# Mutating a nanobody against 4'-phosphopantetheinyl transferase

The target is a 4'-phosphopantetheinyl transferase from Bacillales.

Target sequence: MCKSGLRLFALKIGQQLSQLEWDAFILNLPDEDCIRLMKYKHWKDRQRHLLGNLVVRWTIRRFTDEQQPVQFARNKAGRPYLIGSDSWNGDFNLSHSGDWLVVAFAEKGCVGIDIEKIGELNEEVMAYIMSQAEIKMIHQRPEIDRKCLFYELWTRKESIYKTGLFPNATPKSLDTVQVTNKFQKIYTHSFYVDPEHPVSISWNEGMPPDELTVLDRCLLV

Starting nanobody, numbered sequentially rather than by an antibody scheme: EVQLVESGGGVVQPGGSLRLSCAASGFLFKFNHMSWVRQAPGKGPEWVSYITLNGGTTRYADSVKGRFTISRDNSKNTLYLQMNSLRPEDTALYYCAKPLIPSNFDTFYLSSQGTLVTVSS

Folding the sequences together gives this model.
């Protein structure tokens, strides 16, 4: 029983699927979805989108009363959303970085999730994206910690943006240090799926998430 | 809701030892870095120690380095602080903390009363 109304899943993309494995995974996928997957030229992008599609379908089948085949549309930013269902008023969002795929499922309201693999810190990018308060926070830390903090703040900004509640926001205007509750009550939590991958989730309804389920991709067949 | 419940404080003589515990619930404990913070009477909060989610990295304030050891048991959702060679200046209310932003040790969530450590002869 999930008391938060938010469900979090993580999954490793893993090695490239063999043709046999691929055929098994797509067996019950709608033709339109299969056509969309084949537009990705690199196998890793293609597999990532396959697994993301399957996790969302798996989640809807397990945690809603929806009995009809799941159909997706995309908004102007490319964010997928469920269409054709009046029985579920929730939201879902997904993100990937490195070998990880993360999915958030909200029973009600809006949700955004973002994962980033920690990379290099570019001062010019930081100056463009971060507020002065955020830059100060980063520079107050020892140099060894600055990369982690930059990507943590970035995931927070992205997760807030991906809720869709601030459609005209710029990265700099989503100041994760000082922007709290100015227009709508929004909550943000940050954590790590492993030491190299910070994750942030933002949502507007329900209790904070208290569980993360790490799935084996074999469950999605 | 986040709940952090500290225990193990008490009165001890200089040079003594204590082990603090923090029971955590209501959040993704094993996927979060954790910290100990203390507040001496009449002073602001002071960061003490930090441990990564998998226990692979630990950090300590200079004032406690070599005397305190942070650890965690993710199967029990519990954070620990072993404090050895205690000094009168270690007297404080001790809190375990979930940082609001994982790598920003100066900004943390304090959800409870803490546990009092008093070091006096």
């Amino acid at each position: 029983m999930c008391k938060s109304g938010l469900r979090l899943f993580a999954l490793k993309i893993g090695q490239q699927l063999s043709q046999l494995e691929w055929d098994a995974f797509i067996l019950n996928l709608p033709d339109e979805d299969c056509i969309r997957l084949m537009k990705y030229k690199h196998w890793k992008d293609r597999q990532r989108h396959l697994l993301g599609n399957l996790v969302v379908r798996w989640t809807i089948r397990r945690f809603t009363d929806e009995q009809q085949p799941v159909q997706f549309a995309r908004n102007k930013a490319g964010r997928p959303y469920l269409i054709g269902s009046d029985s579920w008023n929730g939201d879902f969002n997904l993100s990937h970085s490195g070998d990880w795929l993360v999915v958030a499922f909200a029973e009600k309201g809006c949700v955004g999730i973002d994962i980033e693999k920690i990379g290099e810190l570019n001062e010019e990018v930081m100056a463009y994206i971060m507020s002065q308060a955020e830059i100060k926070m980063i520079h107050q830390r020892p140099e060894i910690d600055r990369k982690c903090l930059f990507y943590e703040l970035w995931t927070r900004k992205e997760s807030i943006y991906k809720t869709g509640l601030f459609p005209n926001a710029t990265p700099k205007s989503l100041d994760t240090v000082q922007v709290t509750n100015k227009f709508q009550k929004i909550y943000t939590h940050s954590f790590y799926v492993d030491p190299e991958h910070p994750v942030s989730i933002s949502w507007n309804e329900g209790m904070p998430p208290d569980e993360l389920t790490v799935l084996d991709r074999c469950l999605l067949v | 809701e986040v709940q952090l419940v500290e225990s193990g404080g008490g009165v001890v003589q200089p040079g003594g030892s204590l082990r603090l515990s923090c029971a955590a619930s209501g959040f993704l404990f094993k996927f979060n870095h954790m910290s100990w913070v203390r507040q001496a009477p009449g002073k602001g909060p002071e960061w003490v120690s930090y441990i990564t989610l998998n226990g692979g990295t630990t950090r300590y304030a200079d004032s406690v380095k070599g005397r305190f050891t942070i650890s965690r048991d993710n199967s029990k959702n519990t954070l620990y602080l072993q404090m050895n060679s205690l000094r009168p200046e270690d007297t404080a209310l001790y809190y375990c903390a979930k940082p609001l932003i994982p790598s920003n040790f100066d900004t943390f969530y304090l959800s409870s009363q803490g546990t009092l450590v008093t070091v006096s002869s």

Every structure and binding outcome here is a computed prediction, untested by experiment.

## 1. P102Y/F105I/D106Y

The first candidate replaces three residues in the nanobody's CDR3 loop. Their original contacts are unknown, since the starting design cannot be placed reliably on the target. Next to that design, the P102Y/F105I/D106Y variant is predicted to bind worse. Its placement is also uncertain, so no contacts explain the drop.

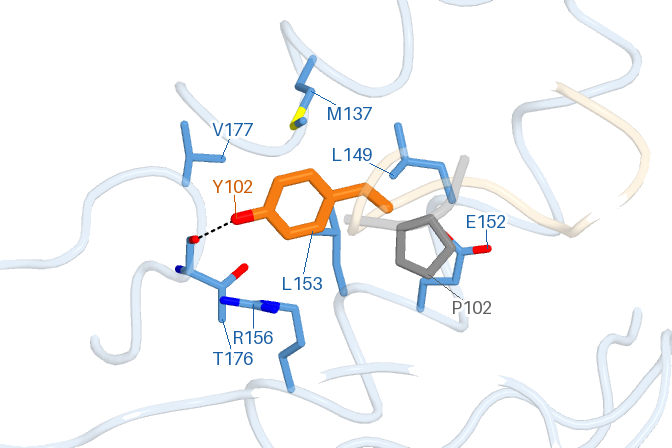
P102Y, with the old side chain in gray, the new one in orange, and target residues including L149, E152 and R156 in blue. Dashes in these pictures mark polar contacts in a single prediction; the text goes by what most predictions agree on, which may be fewer bonds.

## 2. K98G/I101T/P102E

Again from the starting sequence, this candidate removes a lysine and makes two nonpolar CDR3 residues polar. None has a known partner. The predicted consequence of K98G/I101T/P102E is that binding worsens. There is still no dependable complex to interpret, and the mutations are dropped.

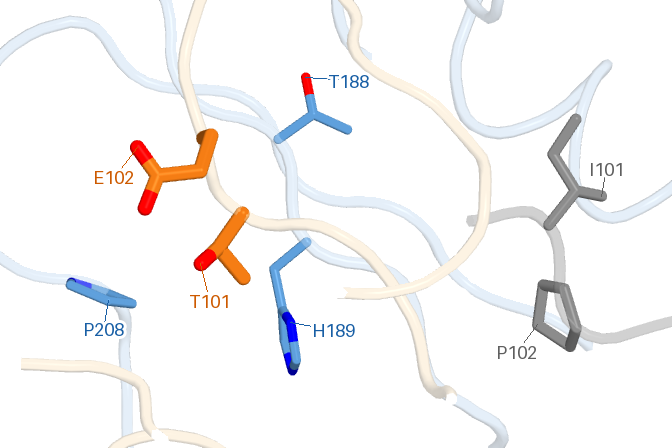
I101T and P102E near target T188, H189 and P208, with the old binder overlaid on the new pose.

## 3. F31V

In CDR1, a phenylalanine with no established contacts becomes a smaller but still hydrophobic valine. Compared with the parent sequence, the binder carrying F31V shows a loss of predicted affinity. It finds no convincing position on the target, leaving the cause unclear.

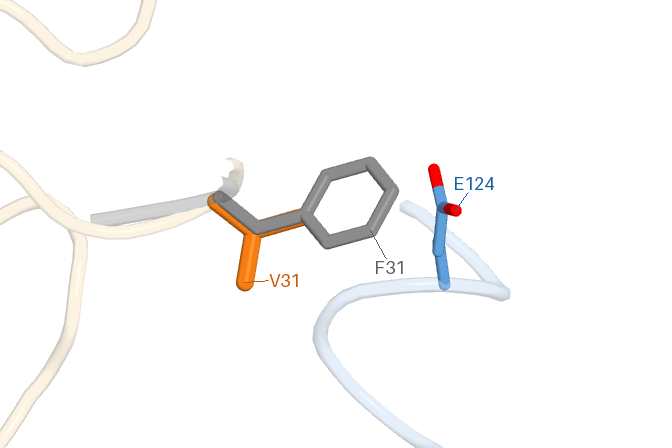
F31V near target E124, with the old binder overlaid on the new pose.

## 4. F31N

The same phenylalanine now becomes a small, polar asparagine. F31N appears highly beneficial to predicted binding and joins the parent sequence.

The complex is now well defined. Binder N31 rests against target F191 and hydrogen-bonds to the backbone of target Y192 through both its own backbone and its side chain. These target residues lie in a strand, whose exposed backbone probably rewards an amide in a way that it cannot reward phenylalanine or valine.

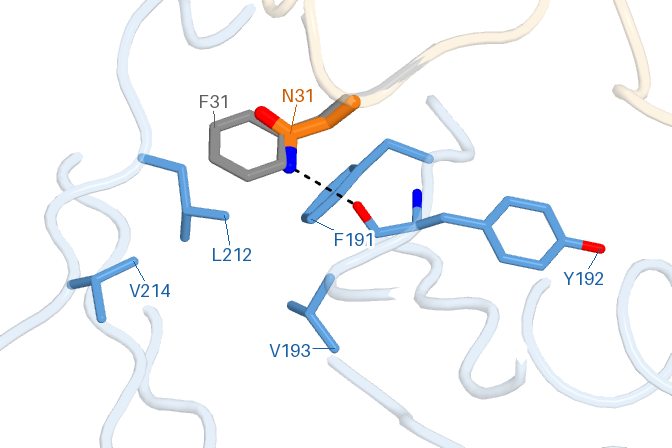
F31N beside target F191, Y192 and V193.

## 5. F27H/S103W

Binder F27 only grazes target P209 and D210, while S103 sits against target L149 and hydrogen-bonds to E152 through both backbone and side chain. F27H/S103W greatly weakens predicted binding, and the nanobody loses its reliable placement. Trading a small hydroxyl for a bulky indole beside the target helix is a plausible cause, though F27H may contribute.

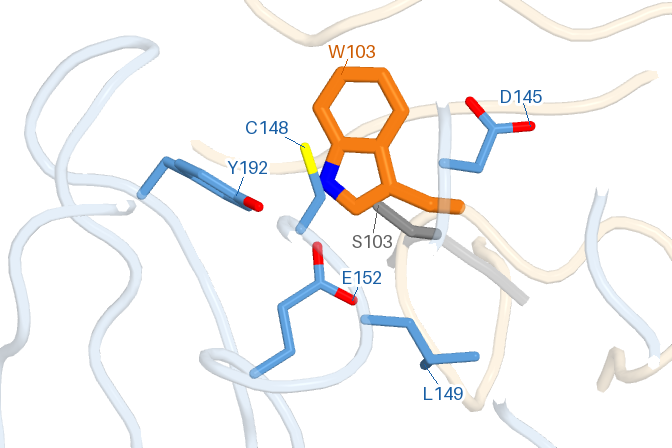
S103W near target C148, L149 and E152, with the variant overlaid on the parent's pose.

## 6. N31R

Arginine replaces binder N31, the partner of target F191 and Y192. Next to the parent sequence, the N31R variant is expected to bind far worse. No trustworthy complex emerges. A long, charged side chain probably cannot reproduce asparagine's short reach to the strand backbone.

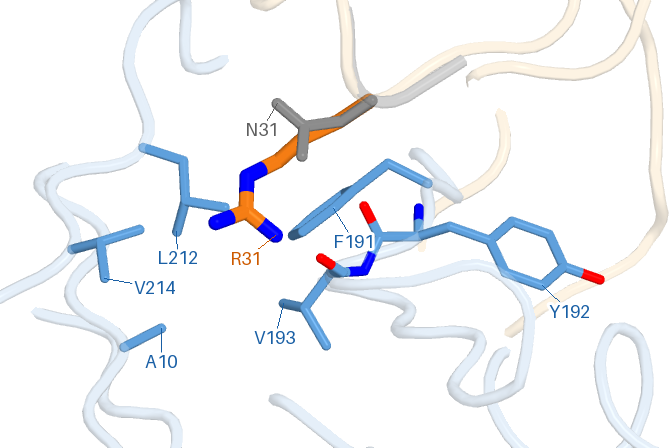
N31R near target F191, Y192 and L212, with the variant overlaid on the parent's pose.

## 7. G26Y/Y109D

Binder G26 brushes target P209 and D210, and Y109 has no consistent partner. With G26Y/Y109D, modelled binding improves greatly, and both mutations are carried forward.

The new Y26 lies against target H189 and hydrogen-bonds to it, while D109 just reaches the same histidine. Binder F27 settles onto target P209, D210 and E211 as L28 lets go of the latter two. The tyrosine makes the more visible contact, but the gain could come from either mutation.

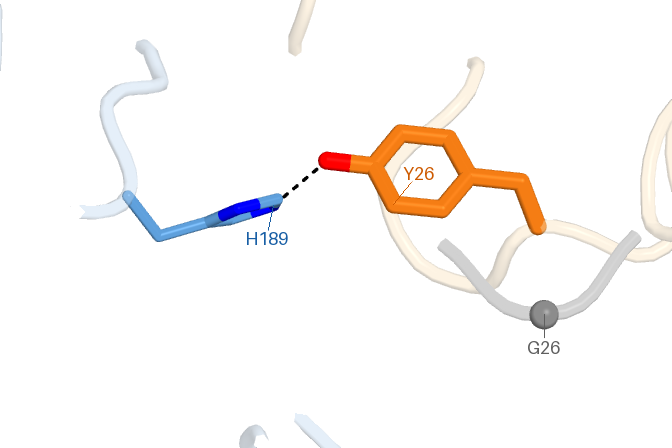
G26Y beside target H189, with the old binder overlaid on the new pose.

## 8. L28W/P102G

Binder L28 contacts target F191 and L212, and P102 nestles against target E152, S190 and Y192. Compared with the parent sequence, the binder carrying L28W/P102G shows a large loss of computed affinity.

W28 spreads over more of the target, including L8, H189 and the loop from P209 to L212, but G102 offers only a backbone hydrogen bond to E152. The nanobody shifts, and its Y26, F27 and N32 lose interactions. Either the added bulk or the loss of proline's rigid ring could be responsible.

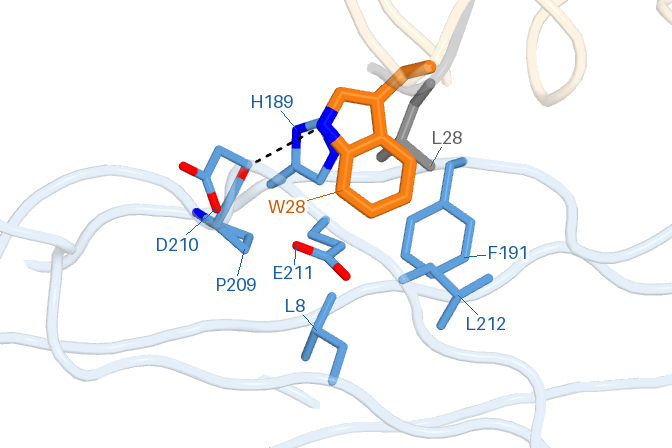
L28W among target H189, F191, P209 and L212.

## 9. N31Y/P102H

Aromatic rings replace binder N31, which holds target F191 and Y192, and P102, which touches target E152, S190 and Y192. N31Y/P102H appears severely detrimental to predicted binding. The variant cannot be positioned with confidence, perhaps because one or both rings crowd the strand.

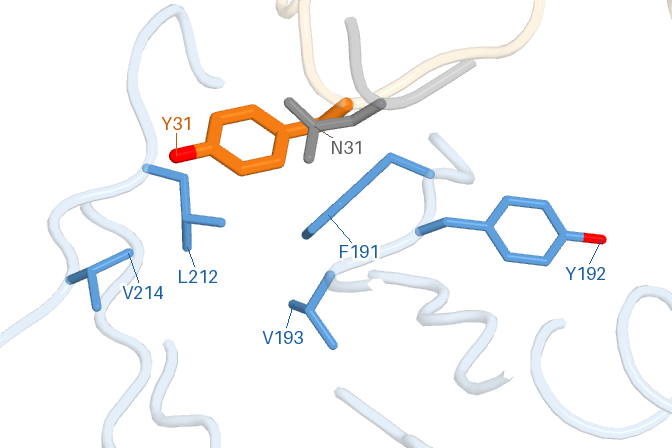
N31Y beside target F191, Y192 and L212.

## 10. I101L

Binder I101 lies against the target's helical residues M137, L153 and R156. I101L, which just moves a methyl branch, sharply weakens modelled binding.

Leucine keeps those partners and adds target L149. Elsewhere, binder Y26 leaves H189 and F27 leaves P209, while L28 regains D210 and E211. The local contacts do not explain the loss, although side-chain shape may affect how the whole nanobody sits.

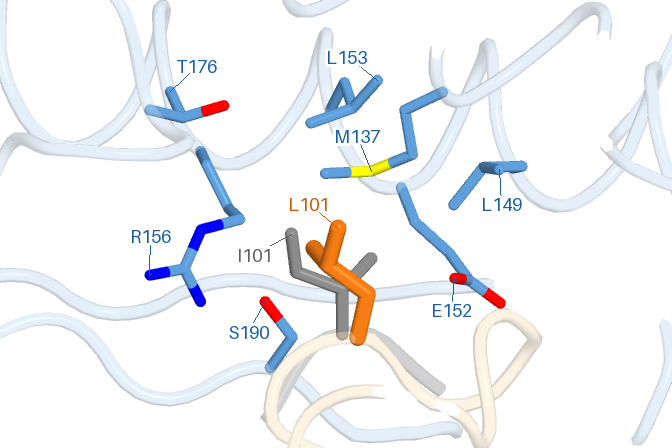
I101L among target M137, L149, L153 and R156.

## 11. N54Y/F105A

Binder N54, in CDR2, touches target P195, and F105 leans on target R141. Next to the parent sequence, the N54Y/F105A variant is predicted to bind far worse.

Y54 still meets P195, but A105 hardly reaches R141, and the CDR1 contacts rearrange as they do with I101L. Losing an aromatic ring against arginine may be costly, though this pair does not isolate it.

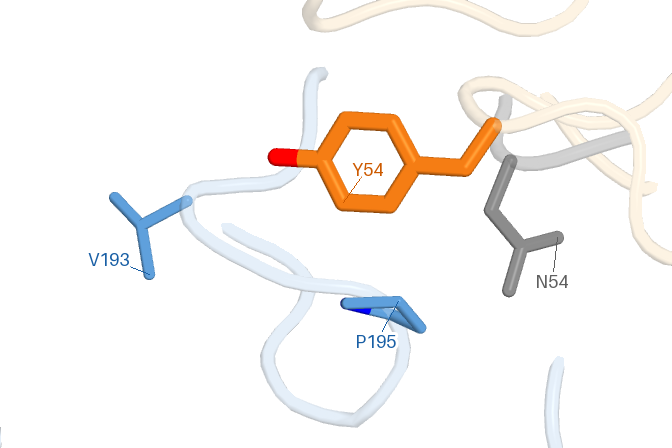
N54Y beside target V193 and P195.

## 12. Y26G/N32S/L53F

In the parent sequence, Y26 hydrogen-bonds to target H189, N32 contacts target F191, and L53 rests on target Y192. With Y26G/N32S/L53F, predicted binding improves, and this candidate becomes the parent sequence.

F53 covers target Y192, D194 and P195, while S32 only skims S190 and F191. Position 26 gives up H189, and binder V2 and L28 take over from F27 along the target loop around P209. The broader aromatic surface at 53 is a plausible contributor, but the three mutations cannot be separated. Y26 is evidently dispensable in this combination.

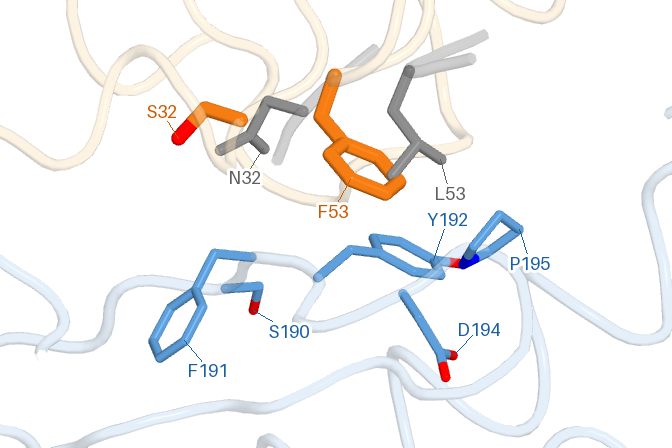
L53F and N32S near target S190, F191, Y192, D194 and P195.

## 13. N31D

Aspartate has nearly the shape of binder N31, whose side chain bonds to the backbone of target Y192. Compared with the parent sequence, the binder carrying N31D shows a steep loss of predicted affinity.

D31 retains the F191 contact and the backbone-to-backbone bond, but the side-chain hydrogen bond disappears. This suggests that asparagine acts as a donor, a role a negatively charged carboxylate cannot fill.

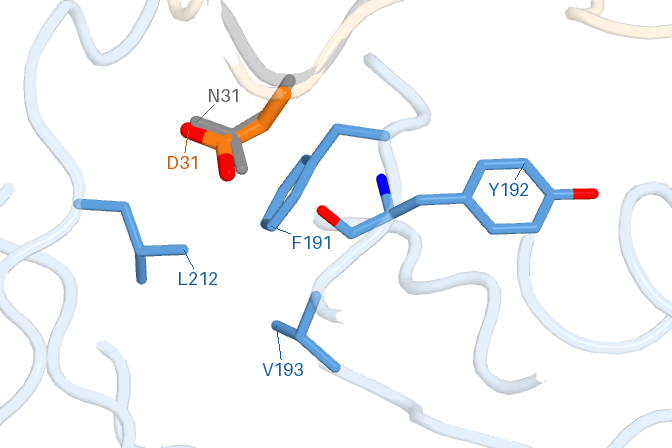
N31D beside target F191, Y192, V193 and L212.

## 14. P102N

Binder P102 bridges the target's helical E152 and strand residues S190 and Y192. P102N appears strongly detrimental to computed binding.

The nanobody moves, leaving N102 in faint contact with target T176, V177 and Q178. Binder L28 and K98 pick up H189, but L100 loses R156 and I101 loses L149. Proline likely both fits its site and holds CDR3 in shape, consistent with the losses in every other candidate that replaces it.

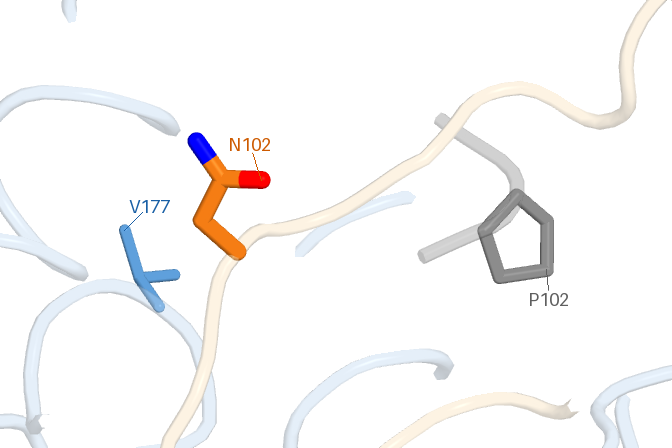
P102N near target V177, with the old binder overlaid on the new pose.

## 15. N31W/P102R

Much larger residues replace binder N31, on target F191 and Y192, and P102, on target E152, S190 and Y192. N31W/P102R greatly weakens predicted binding.

W31 reaches target V193, L212 and V214 but lacks the side-chain bond to Y192. R102 contacts C148 and bonds to E152 through its backbone, while binder S103 loses L149 and its own backbone bond to E152. New interactions, including a salt bridge from binder D109 to target R156, apparently fail to compensate.

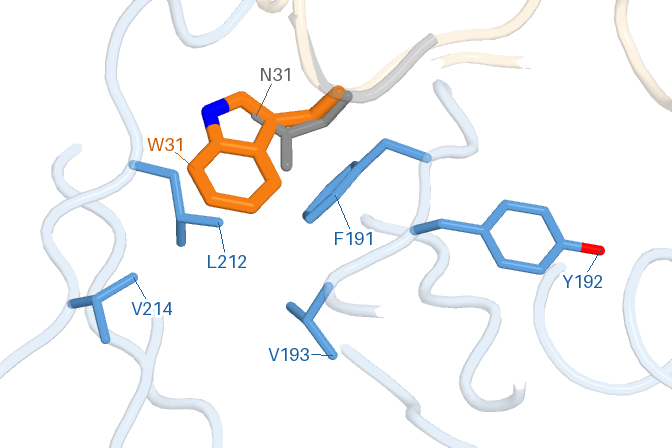
N31W among target F191, Y192, V193, L212 and V214.

## 16. N31Y/F53P/N104D

Binder N31 grips the target strand, F53 covers target Y192, D194 and P195, and N104 touches target M137. Next to the parent sequence, the N31Y/F53P/N104D variant is expected to bind far worse.

Y31 keeps the backbone pairing with Y192 but not the side-chain bond. P53 scarcely meets Y192, and D104 makes only glancing contact with M137 and R141. Each position gives something up, so the blame may be shared.

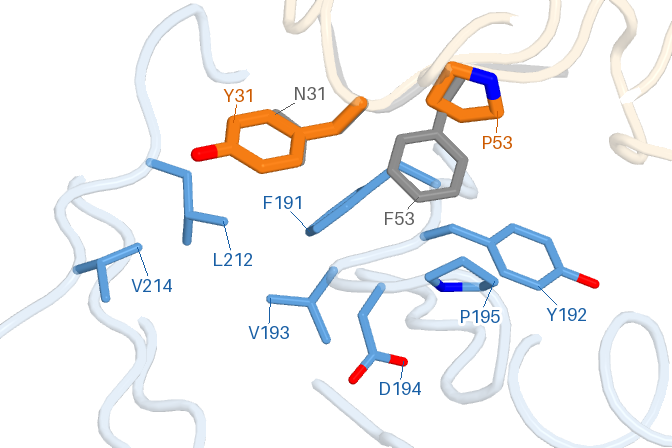
N31Y and F53P near target F191, Y192, D194 and P195.

## What this target wants from a binder

The best design by prediction is candidate 12. It differs from the start by F31N/N32S/L53F/Y109D and is expected to bind far better, with a confidently modelled interface.

Final sequence: EVQLVESGGGVVQPGGSLRLSCAASGFLFKNSHMSWVRQAPGKGPEWVSYITFNGGTTRYADSVKGRFTISRDNSKNTLYLQMNSLRPEDTALYYCAKPLIPSNFDTFDLSSQGTLVTVSS

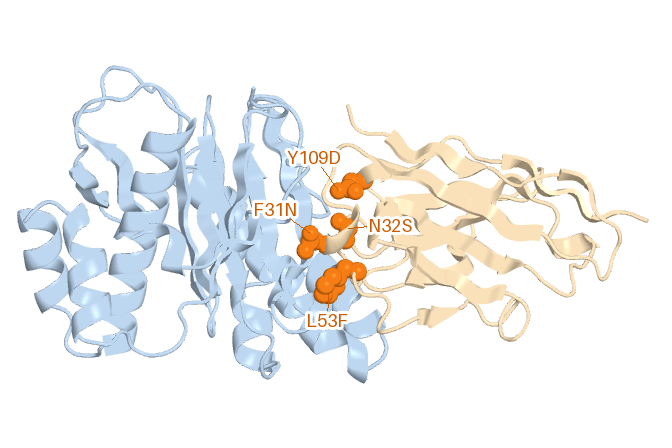
The final complex, with the target in pale blue, the binder in pale orange, and side chains that differ from the start as orange spheres.

Along the target strand, the predictions favor asparagine at binder position 31, lying against F191 and hydrogen-bonding to the Y192 backbone. Hydrophobic and aromatic contacts surround it in the best design: binder L28 meets target F191 and the loop from P209 to L212, H33 meets Y192, and F53 spans Y192, D194 and P195.

On the target's helices, they favor isoleucine over leucine at binder position 101 and a rigid proline at 102. The best design also keeps a small hydrogen-bonding serine at 103, facing target E152, and L100 against target R156. Salt bridges join binder R59 to target D145 and binder D106 to target R141, though none of these four binder residues is tested alone.

The predictions argue against charged or hydrophobic replacements at 31 and against removing P102. More tentatively, because other mutations accompany them, they disfavor tryptophan at 28 or 103, proline at 53 and alanine at 105. Touching more of this target is not enough: the favored designs preserve the hydrogen bonds to the strand and the close fit of CDR3.